A minibinder against a Sordaria Ecp2 effector domain protein

A loop tryptophan, two places along from an arginine, was the most distinctive residue of this site on the Ecp2 effector protein domain-containing protein from Sordaria. The site also included a strand with backbone available for pairing, a charged loop and several helical tyrosines.

Target sequence: MRVSTLMTVVASTIGLANATAIPANTTLSARDWPVLDATAGDWSVACTKDFDPPADNNHGTAVTMEIYYGINYLRTVPGQPEEHRNVCGRVSCSWKSAIYWCNEEKDHGLRLASYGDIADGAQAIMDKCEDGTDLRGKAVTSSGDGKKWSVVVVKAKC

Starting 64-residue minibinder: VEPGEDYQELIMHIPKSEVESAEALRAEVDALFSGFEHRVYIDVEVDSEGEEYYVVRIYVKVRR

All structures and outcomes were computed rather than measured, with each effect judged by comparing predicted interfaces. At the start, the binder's first strand paired with the target's backbone at His84, Arg90 and Ser92. Each round mutated the best design so far, called the parent sequence.

Round 1 put glutamate in place of Met12 and arginine in place of His13. Met12 had only grazed the target, while His13 had hydrogen-bonded to target Glu83 and His84 and rested on Val87. The variant showed reduced predicted binding and was dropped. The binder shifted, with Glu12 hydrogen-bonding to target Tyr115 and Arg13 merely brushing target Arg31. Losing the histidine's bonds was the likelier cause, though neither mutation was tried alone.

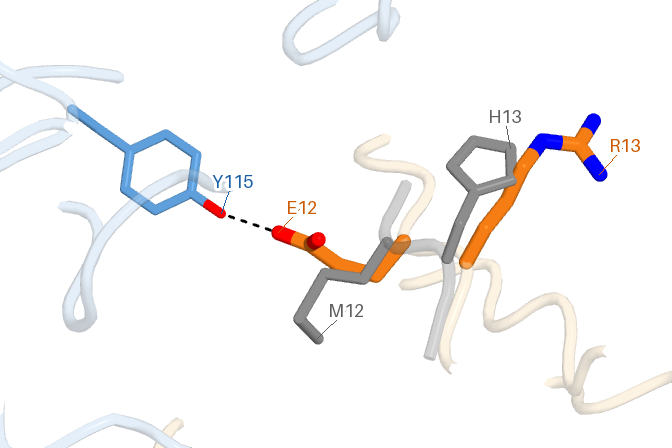
Arginine in place of His13 and glutamate in place of Met12, with target Tyr115 and the old binder overlaid on the new pose (old side chains gray, new ones orange, target residues blue). In every panel, a dashed line is a polar contact in that particular model; the discussion ignores those that don't recur across predictions.

Round 2 tried asparagine in place of Glu18, which had lain against target Arg31 and Trp33. Predicted affinity worsened. Asn18 kept only the tryptophan, and binder Ile14 also left Arg31 as the pose moved. A shorter, neutral side chain probably suited that arginine less well.

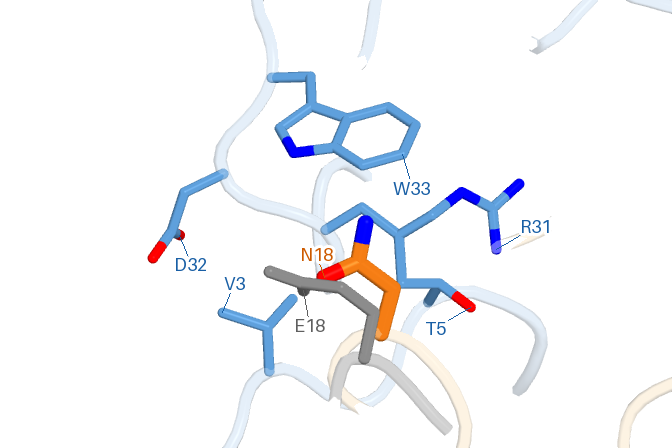
Asparagine in place of Glu18, with target Arg31, Asp32 and Trp33.

Round 3 put asparagine in place of Ser34, a loop residue with no lasting target contact. Carrying it, the binder was predicted to bind about as well as the parent sequence, which was retained. Asn34 found no partner either, which likely explained the indifference.

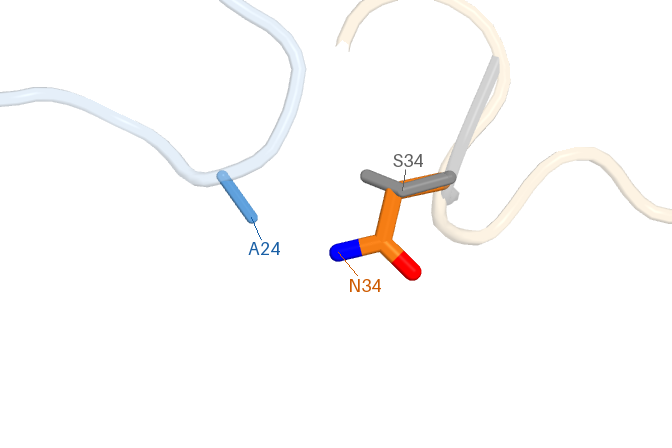
Asparagine in place of Ser34, with target Ala24.

Round 4 combined glutamate in place of Val19 with aspartate in place of Arg64. Val19 had skimmed target Arg31, while Arg64 had formed a salt bridge with target Glu66 and leaned on Tyr69. The model indicated severely impaired binding. In a shifted pose, Glu19 gained a salt bridge to Arg31, but Asp64 held nothing. Replacing the positive partner of Glu66 with an acid plausibly did the damage, although the two effects were not separated.

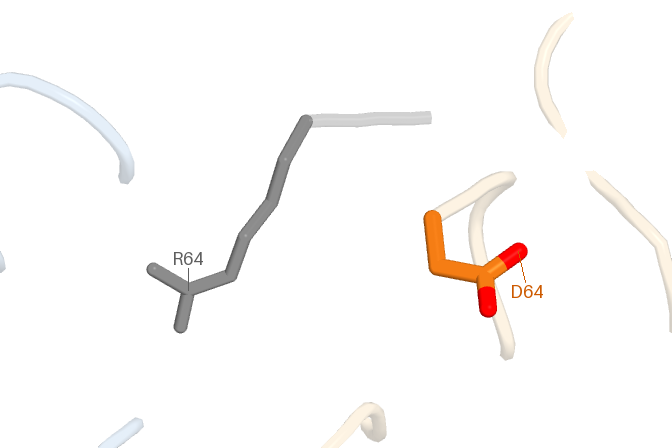
Aspartate in place of Arg64, with the old binder overlaid on the new pose and no target residue near enough to draw.

Round 5 put arginine in place of Glu9, which had made a salt bridge with target Arg90 and a backbone hydrogen bond with Ser92. The variant's modelled grip was far looser than before. It could not be placed reliably, so repulsion from Arg90 was only an inference from the charge reversal.

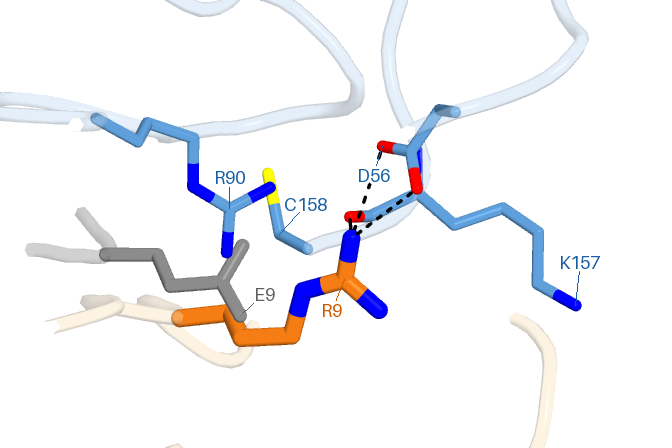
Arginine in place of Glu9, with target Asp56, Arg90 and Lys157.

Round 6 tried histidine in place of Pro15, which had nestled against target Trp33 and His84. Bearing this mutation, the binder was expected to bind much less strongly. His15 kept only His84, the pose moved, and binder His13 lost its backbone bond to that residue. Proline's compact, rigid ring may have both fitted the tryptophan and steadied the strand.

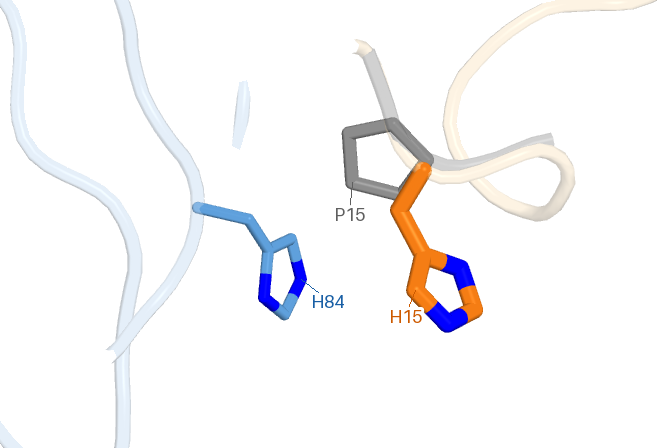
Histidine in place of Pro15, with target His84 and the old binder overlaid on the new pose.

Round 7 put tyrosine in place of His13, the partner of target Glu83, His84 and Val87. The variant showed sharply reduced predicted binding. No dependable pose emerged. Taken with round 1, this suggested that larger side chains could not reproduce histidine's fit and hydrogen-bond geometry.

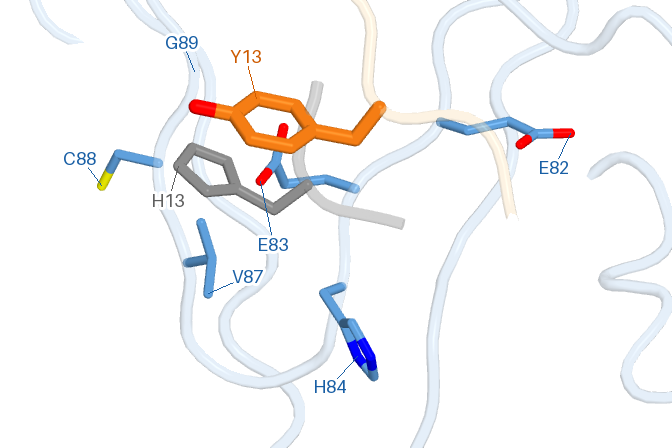
Tyrosine in place of His13, with target Glu83, His84 and Val87.

Round 8 put glutamate in place of Asp30 and isoleucine in place of Leu32, both on the binder's helix. Asp30 had made no stable contact, and Leu32 had just reached target Pro78. Predicted affinity improved, and both mutations entered the parent sequence. The pose adjusted and Ile32 settled against Pro78, while Glu30 stayed free. Better nonpolar packing on the proline ring was a plausible reason, but no variant isolated it.

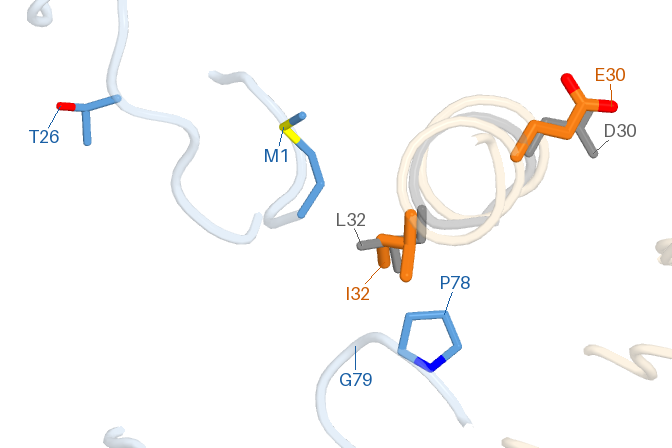
Isoleucine in place of Leu32 and glutamate in place of Asp30, with target Thr26, Pro78 and Gly79.

Round 9 paired aspartate in place of Glu28 with tyrosine in place of Phe33. Glu28 had bridged to target Arg31 while lying near the like-charged Glu82, and Phe33 had covered target Val77 and Pro78. Carrying both, the design was predicted to be a weaker binder than the parent sequence. Asp28 left the arginine for target Thr27. Tyr33 kept the ring's contacts, but the shift took binder Ile32 off Pro78. Either mutation could have been responsible.

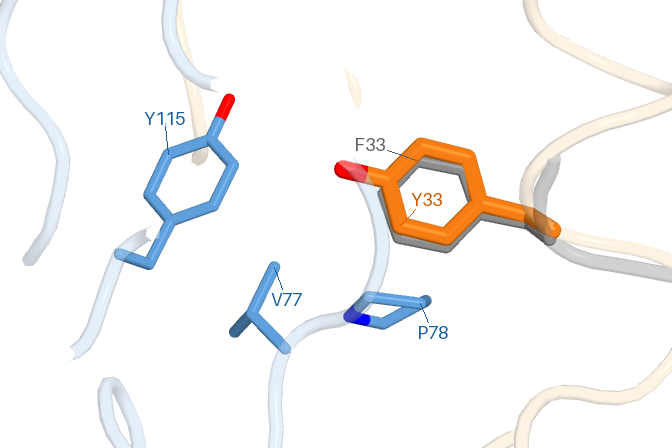
Tyrosine in place of Phe33, with target Val77, Pro78 and Tyr115.

Round 10 put glutamate in place of Phe36, a loop residue that had rested on target Thr76, Val77 and Pro78. The model indicated improved binding, and the mutation was carried forward. Glu36 itself made no persistent contact, but the binder repositioned. Its Ile14 and Glu18 met target Trp33 and its Glu49 bridged to target Arg85, while its Leu10 left target Val77 and its Val60 left target Tyr73. The benefit therefore seemed indirect.

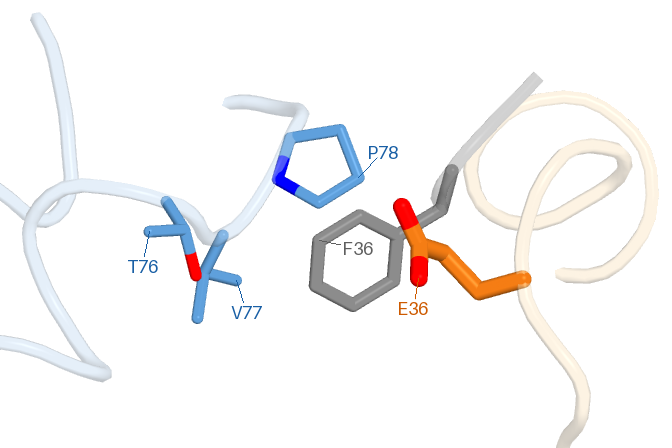
Glutamate in place of Phe36, with target Thr76, Val77 and Pro78.

Round 11 tried aspartate alone in place of Glu28, still the salt-bridge partner of target Arg31. The computed grip was far looser than before. Asp28 kept the bridge, but binder Ile14 lost target Trp33, and binder Glu52 replaced Glu49 and Glu51 at target Arg85. Glutamate's extra reach may have mattered both here and in round 9, though the contacts did not explain so large a loss.

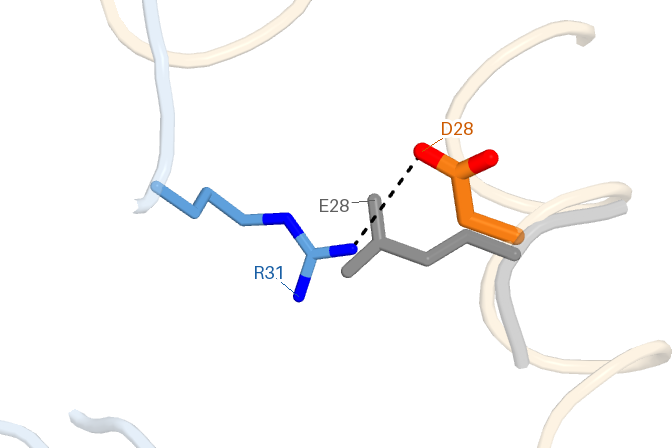
Aspartate in place of Glu28, with target Arg31 and the old binder overlaid on the new pose.

Round 12 put valine in place of Glu18, which had sat against target Arg31 and Trp33. Bearing valine, the binder was predicted to bind less strongly. The pose changed, Val18 only grazed Trp33 and its neighbours, and binder Ile14 lost Arg31. A short nonpolar branch apparently could not replace a long acidic side chain.

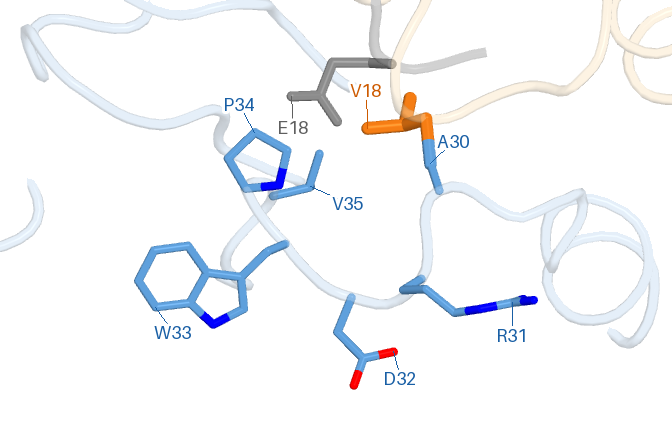
Valine in place of Glu18, with target Ala30, Arg31, Trp33 and Pro34.

Round 13 put lysine in place of Glu2, which had no regular partner, and glutamine in place of Met12, which had brushed target Glu82 and Glu83. The variant showed essentially unchanged predicted binding and was not kept. Lys2 stayed free, and Gln12 hydrogen-bonded to target Tyr115. Such a bond may only have repaid the cost of displacing water.

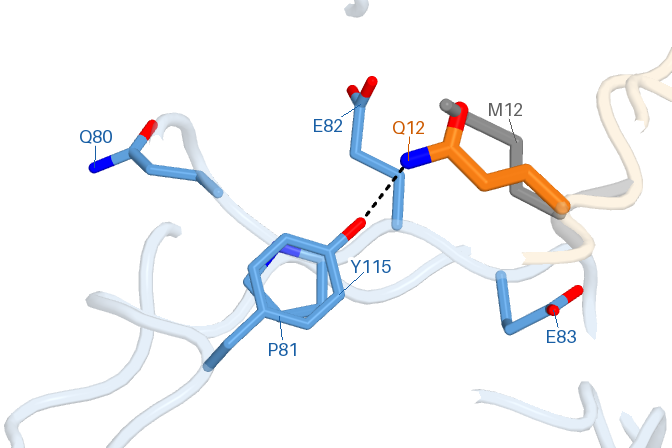
Glutamine in place of Met12, with target Glu82, Glu83 and Tyr115.

Round 14 tried isoleucine in place of Glu18, beside target Arg31 and Trp33. Modelled affinity worsened. Ile18 lay against target Ser29 instead, and the shifted binder again lost the contact between its Ile14 and Arg31. Extra nonpolar bulk seemed no substitute for glutamate's reach and charge.

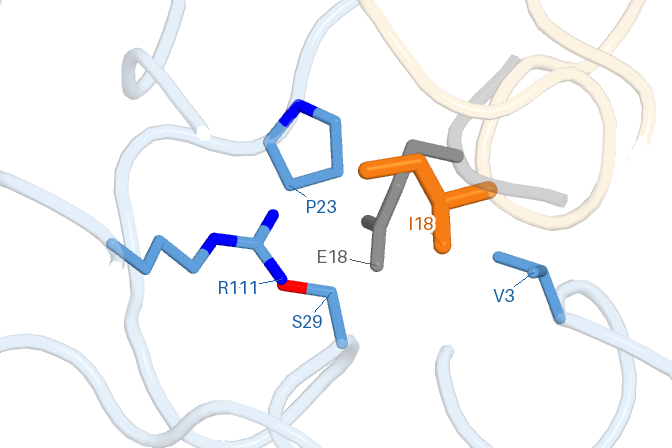
Isoleucine in place of Glu18, with target Pro23, Ser29 and Arg111 and the old binder overlaid on the new pose.

Round 15 put phenylalanine in place of Glu36 and valine in place of Ile58 on the third strand. Neither old residue had steadily touched the target. Carrying both, the binder was predicted to be little different from the parent sequence, which stood. Phe36 regained target Thr76, Val77 and Pro78, and Val58 touched nothing. Binder Glu18 lost target Trp33, and binder Glu49 and Glu51 lost target Arg85. The exchanges may have cancelled, which cautioned against treating Glu36 as essential.

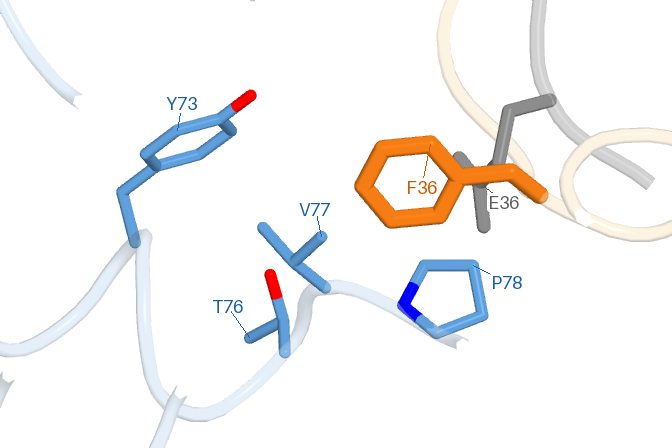
Phenylalanine in place of Glu36, with target Tyr73, Thr76, Val77 and Pro78.

Round 16 put tyrosine in place of Gln8 and lysine in place of Ile11. Gln8 had lain on target Tyr73 and hydrogen-bonded to Ser92 and the Cys93 backbone, while Ile11 had paired with the backbone of target Arg90. The model indicated impaired binding. Tyr8 touched target Tyr73 and Ser94 but lacked glutamine's hydrogen bonds, and Lys11 kept the backbone pairing. The lost bonds, or a positive charge near Arg90, could have accounted for it.

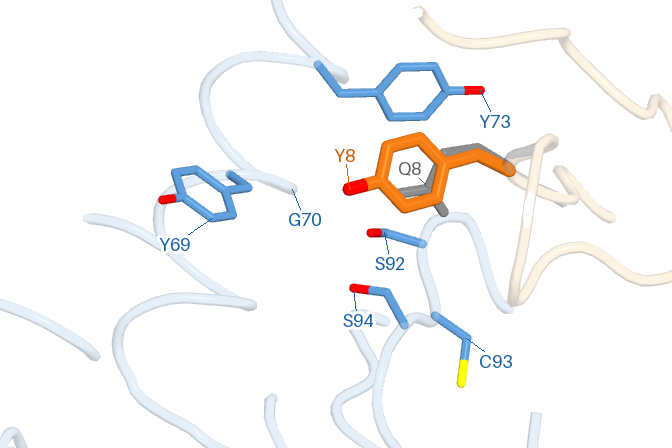
Tyrosine in place of Gln8, with target Tyr73, Ser92, Cys93 and Ser94.

Round 17 combined asparagine in place of Pro15, which had touched target Trp33 and His84, with isoleucine in place of Phe33, which had touched target Val77 and Pro78. The predicted grip was far looser than before. The pose was too uncertain to read. Round 6 made the proline a suspect, but losing the aromatic ring may also have counted.

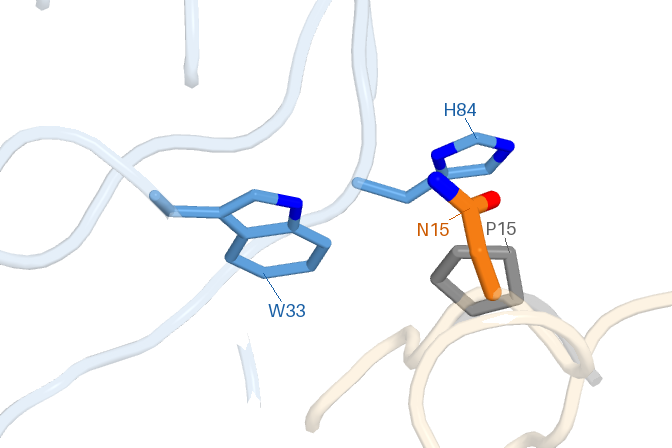
Asparagine in place of Pro15, with target Trp33 and His84 and the variant overlaid on the earlier design's pose.

The best design came from round 10 and carried glutamate in place of Asp30, isoleucine in place of Leu32 and glutamate in place of Phe36. It was predicted to bind far better than the start, with a confidently modelled interface.

Final sequence: VEPGEDYQELIMHIPKSEVESAEALRAEVEAIFSGEEHRVYIDVEVDSEGEEYYVVRIYVKVRR

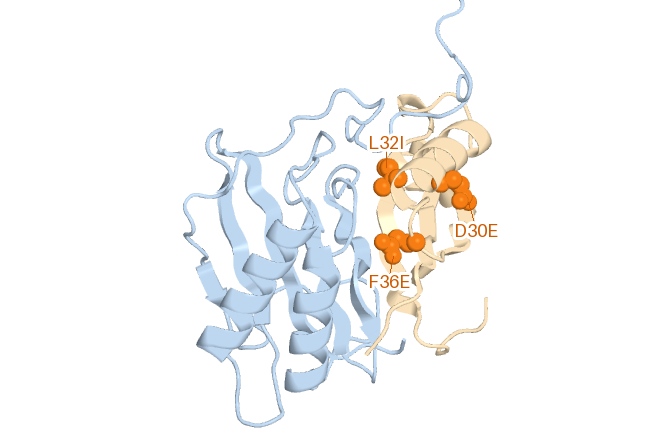
The final complex, with the target pale blue, the binder pale orange and side chains that differ from the start as orange spheres.

The predictions favored a binder anchored by its first strand: Gln8 hydrogen-bonding to target Ser92 and Cys93, an acid at position 9 facing target Arg90, His13 at target Glu83 and His84, and Pro15 against target Trp33. Around it they favored full-length glutamates at 18 and 28 beside target Arg31, nonpolar side chains at 32 and 33 over target Pro78, and arginine at 64 for target Glu66. The evidence for 8, 32, 33 and 64 came only from paired mutations. The best design also set its Leu10 against target Tyr73, Val91 and Tyr115 and several acids around target Arg85, none of them varied. Binder positions 2, 12, 34, 36 and 58 appeared to tolerate some change. The predictions disfavored reversing salt-bridge charges, enlarging position 13, replacing the proline, shortening Glu28 and putting shorter neutral residues at 18.